# Mutations in a minibinder against a Liquorilactobacillus PTS EIIA protein

Target, a PTS EIIA type-2 domain-containing protein from Liquorilactobacillus (possibly a single domain of it): MKKIILWEPSFTVLNKASLLEAITDYLVKHGLIKDQKEAIIAINKREILGSTLIAPNLAIPHLKSYAIREAALIFVKLQNTLTDWQKDSQVERFIFTIVPEKCPVADLKMLKYFYIKLADDKKMEIFSHGSQKEIQKIL

Starting minibinder, 79 residues: SEEEKERLIAELRRRAEGFDEDDRALVKLFARFLEGFPVEIVRLVYDRFEAAPGEGGVFELLYPFLTHLDPSDPAFFRR

Structure prediction before any mutation:
Amino acid sequence: MKKIILWEPSFTVLNKASLLEAITDYLVKHGLIKDQKEAIIAINKREILGSTLIAPNLAIPHLKSYAIREAALIFVKLQNTLTDWQKDSQVERFIFTIVPEKCPVADLKMLKYFYIKLADDKKMEIFSHGSQKEIQKIL
Amino acid sequence: SEEEKERLIAELRRRAEGFDEDDRALVKLFARFLEGFPVEIVRLVYDRFEAAPGEGGVFELLYPFLTHLDPSDPAFFRR
């Protein structure tokens, strides 16, 4: 499973829609997804079902789709906060979890351990407020 | 109702107290996500959890609720 950190990328991100376009465009260009439009649809469908906010400034959007070529964790720290991710939210950190329809067991095990890390308060402090180097050590 | 959802989530947390460390952590995390879901989804999760009392596969049982869901699809709960 790939682990990627996009730290204050040069994307022009003004809102949720432009973030999703920028991230999925990146993923297409790096061969991780094969259908940008379907990936955006799948992310939006998941967000409608229930919140992915896990801290006031951190969301963990999830998607499982035929459009995903391989499993990955993509940590994104924006230069500016988004106020339209959810009502009354100010979010600048995202961990995108992307999973193919037929995900290898080894990748599912890595996802399990990632979610266990999210339950650890010290690791959540690092994901929420930590530096790029600190996040690289625990992601 | 929101009251039913809170009761179901509290019961899920209570039942997990007897699980091993990893499964307790997973239930702690998933319970937080379930607070943001509609009660009908939480009810389906709880019913699935009751059918598989206290045993391994907590990740496999609960993870589908994080990635993509059609809770009306019976195949959703086959694993």
């Amino acid at each position: 499973m790939k682990k990627i950190i996009l730290w204050e990328p040069s994307f022009t991100v003004l809102n949720k829609a432009s973030l999703l376009e920028a991230i999925t465009d990146y993923l297409v260009k790096h061969g991780l997804i094969k259908d940008q439009k379907e990936a955006i649809i799948a992310i939006n469908k998941r967000e409608i079902l229930g919140s992915t906010l896990i801290a006031p400034n951190l969301a963990i959007p999830h998607l499982k789709s035929y459009a995903i070529r391989e499993a990955a964790l993509i940590f994104v720290k924006l230069q500016n906060t988004l106020t339209d991710w959810q009502k009354d939210s100010q979010v600048e950190r995202f961990i995108f979890t992307i999973v193919p329809e037929k995900c290898p067991v080894a990748d599912l095990k890595m996802l399990k351990y990632f979610y266990i890390k999210l339950a650890d308060d010290k690791k959540m402090e690092i994901f929420s407020h930590g530096s790029q180097k600190e996040i690289q050590k625990i992601l | 109702s929101e009251e039913e959802k809170e009761r179901l989530i509290a019961e899920l947390r209570r039942r997990a107290e007897g699980f091993d460390e990893d499964d307790r952590a997973l239930v702690k995390l998933f319970a937080r996500f379930l607070e943001g879901f509609p009660v009908e989804i939480v009810r389906l999760v709880y019913d699935r959890f009751e059918a598989a009392p206290g045993e391994g596969g907590v990740f496999e049982l609960l993870y589908p609720f994080l990635t993509h869901l059609d809770p009306s699809d019976p195949a959703f709960f086959r694993r």

The site had a largely hydrophobic center, formed by target residues I54, I60, L111, Y115, I116 and L118, with charged residues such as R46, K64, K112 and D121 around it. The starting binder engaged it mainly through two helices. Helix 2 supplied D22, L26, K28, L29, R32 and F33, and helix 4 supplied F59, Y63 and L66. The binder's loop residues F37, H68 and L69 also reached the target.

All structures and binding effects described here are computational estimates, and experiments would be needed to confirm them. Each mutant was made from, and compared with, the best design at that point, called the baseline. Mutations always refer to the binder.

1. L12I left predicted binding about the same. Position 12 lay in helix 1, and neither leucine nor isoleucine made a lasting contact with the target. Exchanging two hydrophobic side chains of equal size away from the interface apparently mattered little, and the starting design remained the baseline.

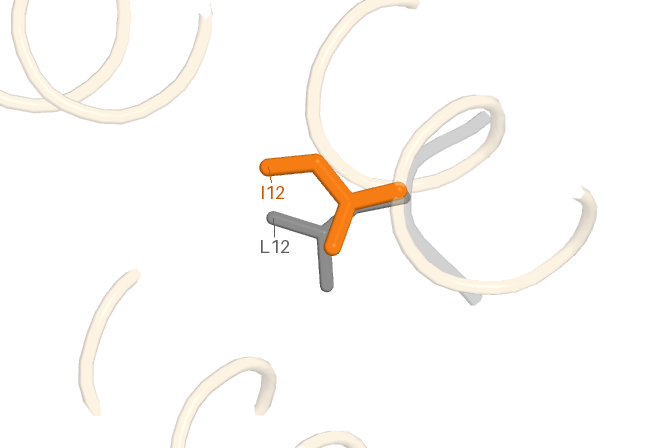
L12I, with the old side chain in gray and the new one in orange; target residues are blue in the close-ups, but none is near enough to appear here. The close-ups each come from a single predicted structure, whose polar contacts are dashed; some don't hold up in repeat predictions, and the text doesn't count them.

2. With V39A, the modelled interaction was essentially unchanged. The mutation trimmed a side chain in helix 3 that had no persistent contact with the target, and the smaller alanine had none either. It was not kept.

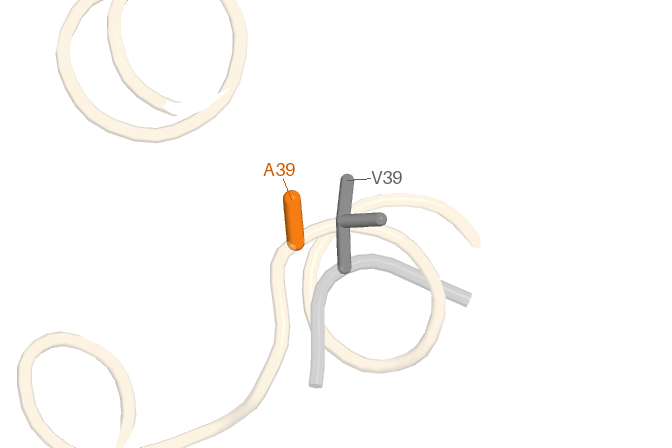
V39A, with no target residue close enough to be drawn.

3. H68S was computed to be neutral. The loop histidine had rested against target K64, whereas serine only brushed that residue and target A42, R46, H62 and L63. Nearby, binder T67 picked up a contact with target K64, and binder Y63 reached target L108. These gains may have offset the loss of the ring. The baseline did not change.

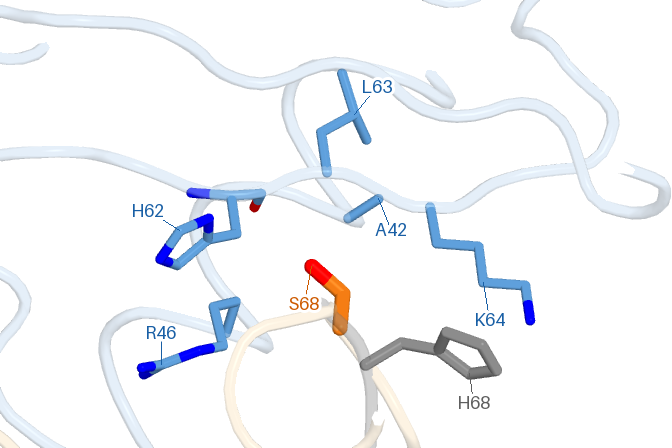
H68S beside target A42, R46, H62, L63 and K64.

4. The L29V mutant was predicted to bind better. From helix 2, leucine had touched target I54, Y115 and L118. Valine kept the latter two and exchanged I54 for A119. Binder K28 also settled against target A119, and binder R32 moved its hydrogen bond from the backbone of target I54 to that of L118. A shorter side chain that was still hydrophobic plausibly let helix 2 sit more snugly against this target helix. L29V entered the baseline.

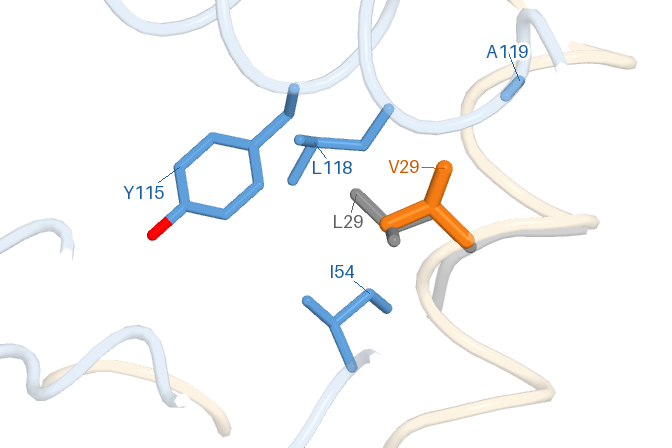
L29V among target I54, Y115, L118 and A119.

5. F37T/L69R made the modelled interaction stronger. Both positions were in loops. Phenylalanine 37 had lain against target R46, L49 and G50, while threonine only grazed the last two. At position 69, a leucine with marginal contacts became an arginine that formed a salt bridge with target E101. Binder I41 and T67 gained contacts with target L49 and K64, respectively, and the hydrogen bond from binder R32 returned to target I54. The new charge pair may have helped, but the effects of the two mutations could not be separated. Both were carried forward.

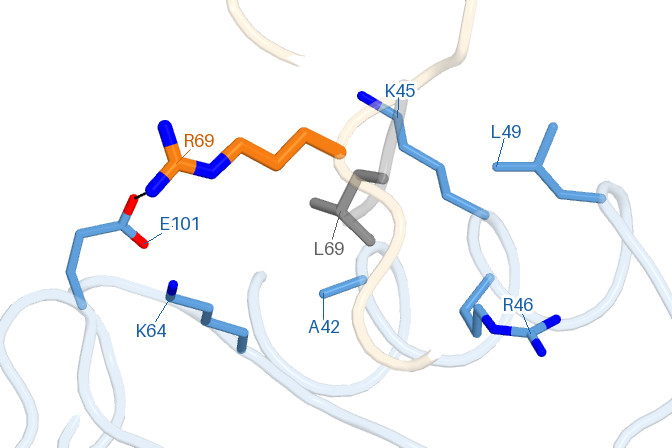
L69R with target A42, K45, R46, L49, K64 and E101.

6. Y63R was computed to be unfavorable. The helix 4 tyrosine had leaned on target Y115. Arginine instead touched target L108 and brought its positive charge close to target K64. Binder F59 lost target Y115, and binder L66 lost its backbone hydrogen bond to target R46, although binder H68 gained one to the backbone of target K64. Charge repulsion and poorer hydrophobic packing were both likely costs, and the mutation was dropped.

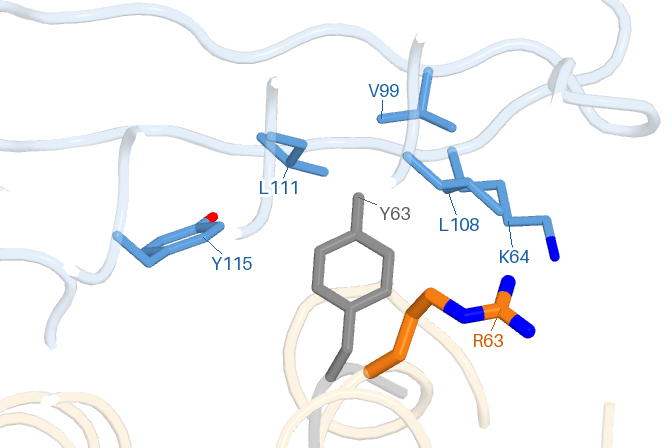
Y63R near target K64, V99, L108, L111 and Y115.

7. By the model, H68A was about as likely to bind as the baseline. In this background the loop histidine made only glancing contact with target R46 and L49, and alanine did the same. As with serine, removing the ring seemed to cost nothing. The baseline retained histidine.

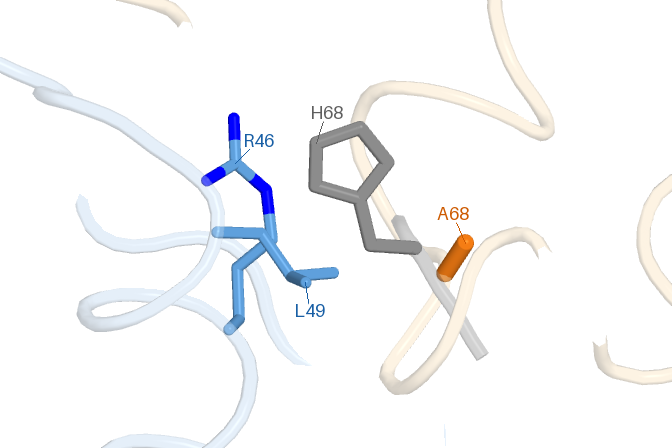
H68A next to target R46 and L49.

8. D22T/F33I had little net effect on predicted binding. Both mutations were in helix 2, where threonine 22 preserved the aspartate's contact with target I116. Phenylalanine 33 had nestled against target T52, I54 and I60, but isoleucine reached this area only loosely. Binder P38 gained a contact with target L49. A smaller hydrophobic residue thus appeared tolerable at position 33, at least alongside D22T. Neither mutation was adopted.

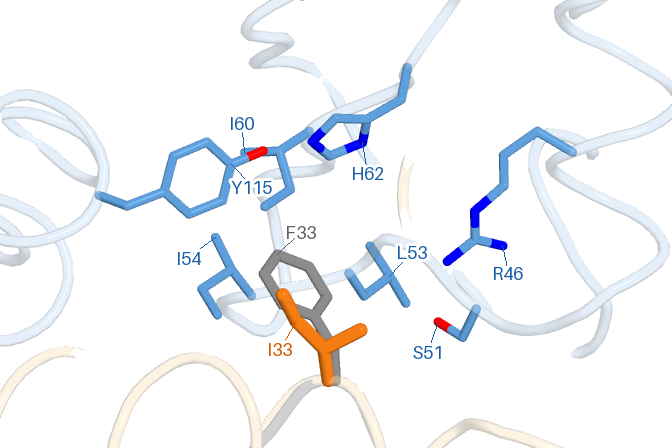
F33I with target R46, S51, L53, I54, I60, H62 and Y115.

9. K28F/L66K was predicted to bind far worse. In helix 2, lysine 28 had formed a salt bridge with target D121 and a hydrogen bond to the backbone of target A119. Phenylalanine still touched A119 but could make neither polar interaction. In helix 4, leucine 66 had fitted against target H62 and Y115 while its backbone bonded to target R46, and lysine held no stable contact at all. Binder V29 also lost target Y115, which binder F30 now touched, and binder T67 shifted from target K64 to R46. Either the lost polar bonds or the charge at a hydrophobic position could have driven the large decline. The pair was discarded.

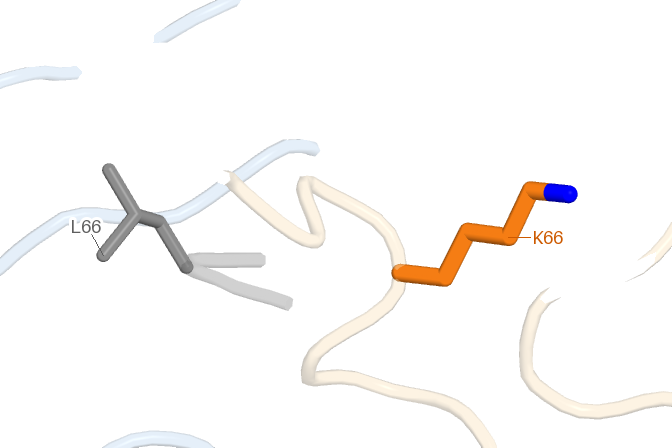
L66K, with the old binder superimposed on the new pose and no target residue close enough to be drawn.

10. The modelled interaction got weaker with G36F/R69L. Glycine 36, at the end of helix 2, had shared a backbone-to-backbone hydrogen bond with target S51. Phenylalanine replaced that bond with packing against target S51 and L53. Leucine at loop position 69 gave up the salt bridge to target E101 and scarcely reached target L49. Binder R32 switched its hydrogen bond from target I54 to L118 and gained a salt bridge with target D121. The bulky ring may have hindered a close backbone approach, but neither mutation was tested alone, and neither was kept.

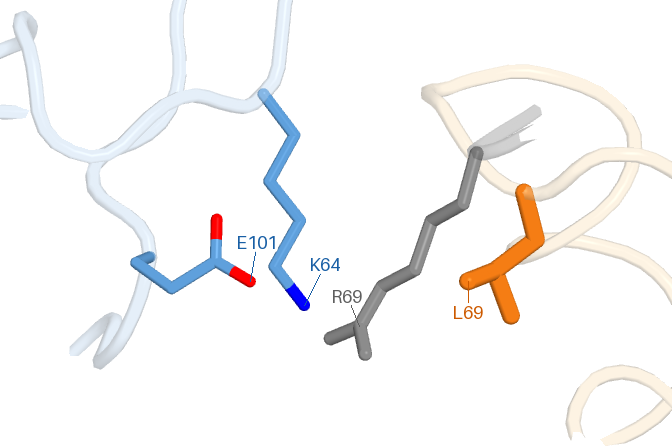
R69L with target K64 and E101.

11. R69T was predicted to bind about as well as the baseline. The loop lost its salt bridge with target E101, and threonine lay against target K45 and R46 instead. This suggested that the charge pair was dispensable, or that the new contacts could stand in for it. Arginine stayed in the baseline.

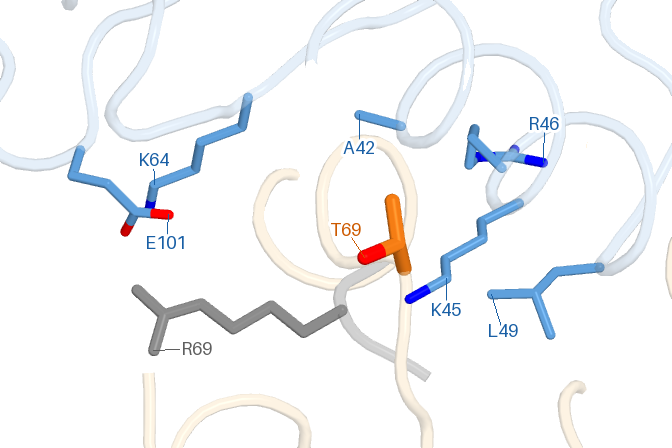
R69T with target A42, K45, R46, L49, K64 and E101.

12. For R32K, the computed effect was negligible. Lysine kept the positive charge at this helix 2 position and still lay along target I54, but it lacked arginine's hydrogen bond to that residue's backbone. That bond had already come and gone in earlier mutants and probably contributed little. R32K was not carried forward.

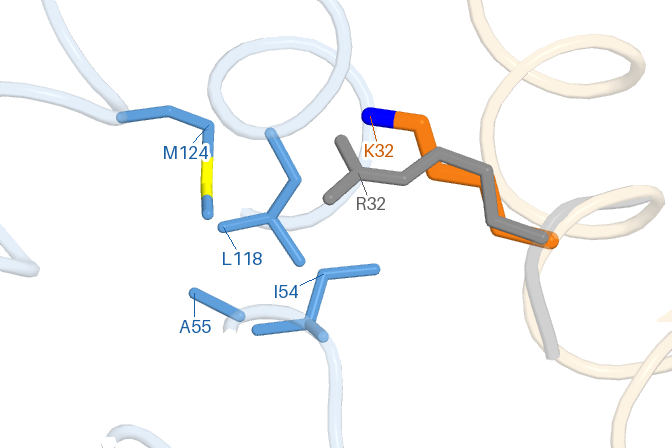
R32K beside target I54, A55, L118 and M124.

13. F59H was less likely to bind, by the model. From helix 4, phenylalanine had spanned target L111, K112 and Y115, whereas histidine kept only a faint contact with K112. The losses extended along the helix: binder Y63 left target Y115, and binder L66 lost both its contact with target H62 and its backbone hydrogen bond to target R46. A smaller, more polar ring seemed a poor anchor on this hydrophobic patch, and phenylalanine was retained.

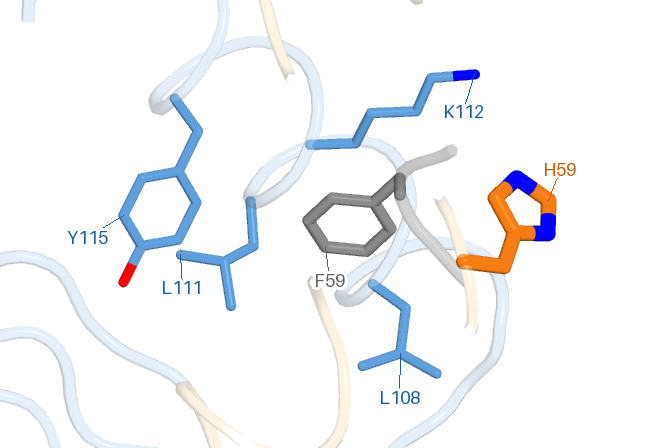
F59H facing target L108, L111, K112 and Y115.

14. Y63L made no clear difference to the modelled interaction. Where tyrosine had pressed on target Y115, leucine only skimmed target V99, L108 and Y115. Its helix 4 neighbors may have compensated, since binder F59 reached target L108, binder L62 reached target Y115, and the backbone of binder F65 bonded to target R46. Binder R32 lost its hydrogen bond to target I54. An aromatic ring appeared optional at position 63, but the baseline kept it.

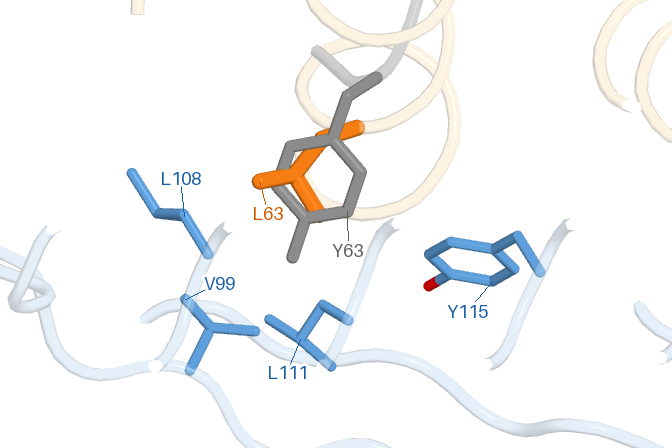
Y63L with target V99, L108, L111 and Y115.

15. Y63V weakened predicted binding. Valine lost the tyrosine's contact with target Y115 and found no steady replacement, and no new contacts appeared elsewhere. Together with the leucine and arginine mutants, this suggested that position 63 needed both reach and a largely nonpolar character. Valine's lower helix propensity might also have counted against it. The mutant was set aside.

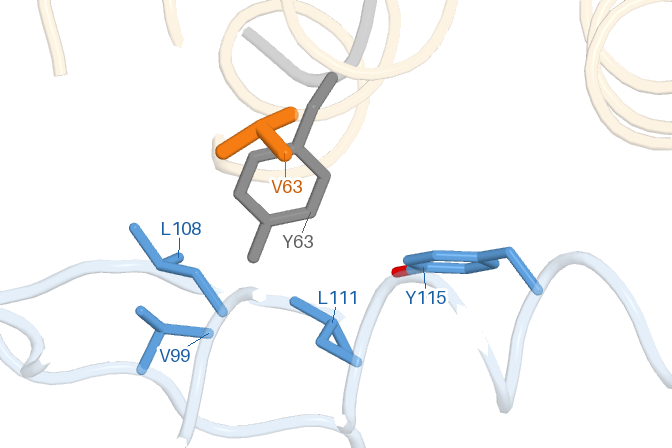
Y63V with target V99, L108, L111 and Y115.

16. F59E was computed to be unfavorable. Glutamate stayed against target K112 and formed a salt bridge with it, but gave up the phenylalanine's contacts with target L111 and Y115. Binder Y63 lost target Y115, binder L66 lost its backbone bond to target R46, and binder T67 lost target K64. As with histidine, a polar residue here appeared to loosen helix 4, and a complementary charge did not make up for it. The baseline stood.

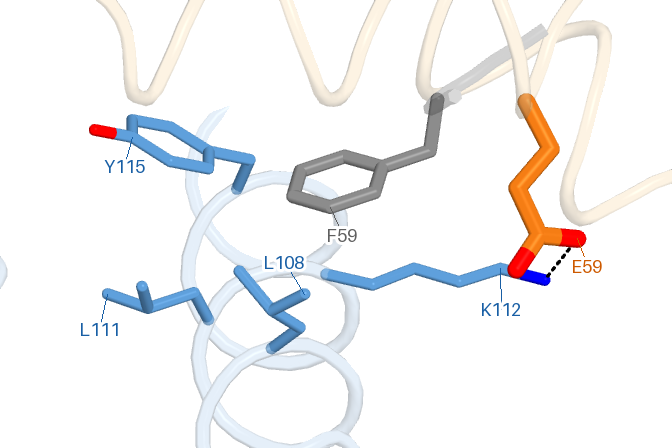
F59E facing target L108, L111, K112 and Y115.

17. With K28R, predicted binding held roughly steady. Arginine made only slight contact with target A119, without the lysine's hydrogen bond to that backbone or its salt bridge to target D121. Those helix 2 interactions therefore seemed nonessential. This pointed toward L66K as the larger problem in mutant 9, although phenylalanine at position 28 could have carried its own penalty. K28R was not kept.

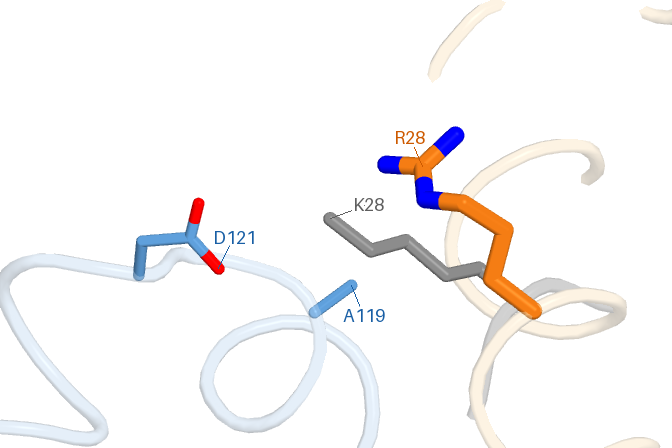
K28R near target A119 and D121.

18. H68G was predicted to bind far better and became the baseline. Like histidine, glycine at this loop position hardly touched target R46 and L49, so its own contacts did not explain the gain. Elsewhere, binder F59 added target L108, binder L62 met target Y115, and binder R32 moved its hydrogen bond from target I54 to L118. Binder V29 and I41 lost target Y115 and L49, respectively. Since serine and alanine had been neutral, glycine's wider range of backbone angles may have let the loop and helix 4 settle differently.

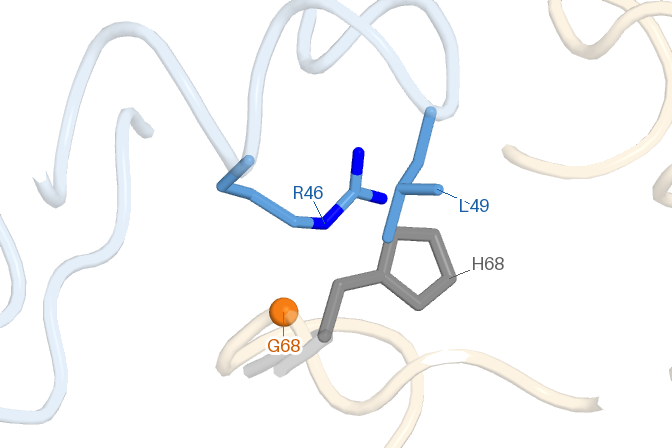
H68G next to target R46 and L49.

The best design overall was mutant 18, which carried L29V/F37T/H68G/L69R. It was predicted to bind far better than the starting design, and its interface was modelled with confidence.

Final sequence: SEEEKERLIAELRRRAEGFDEDDRALVKVFARFLEGTPVEIVRLVYDRFEAAPGEGGVFELLYPFLTGRDPSDPAFFRR

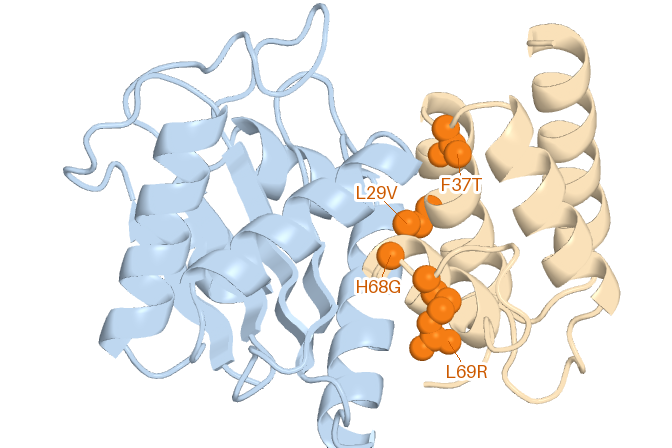
The whole final complex, with the target in pale blue, the binder in pale orange and the side chains that differ from the start as orange spheres.

For this target, the predictions favored a hydrophobic face on binder helix 4, laid over target L108, L111 and Y115. Position 59 did best with phenylalanine, and position 63 accepted tyrosine or leucine. Leucine 66 covered target H62 and Y115 and also looked important, though it was never mutated alone. Just beyond the helix, glycine was strongly favored at position 68.

On binder helix 2, the model preferred valine to leucine at position 29, against target L118 and A119. The final design also kept hydrophobic F33 against target I54 and I60, and G36 with its backbone bond to target S51. Individual polar contacts from binder positions 28, 32 and 69 appeared replaceable, and the final design lacked the salt bridge to target E101 altogether, with binder R69 lying near the like-charged target K64.

The predictions argued against polar or charged residues at binder position 59 and against a short or positively charged one at 63. Less certainly, because the evidence came from double mutants, they also disfavored lysine at 66 and a bulky ring at 36. Overall, they favored preserving hydrophobic packing along helix 4 over trading it for a salt bridge.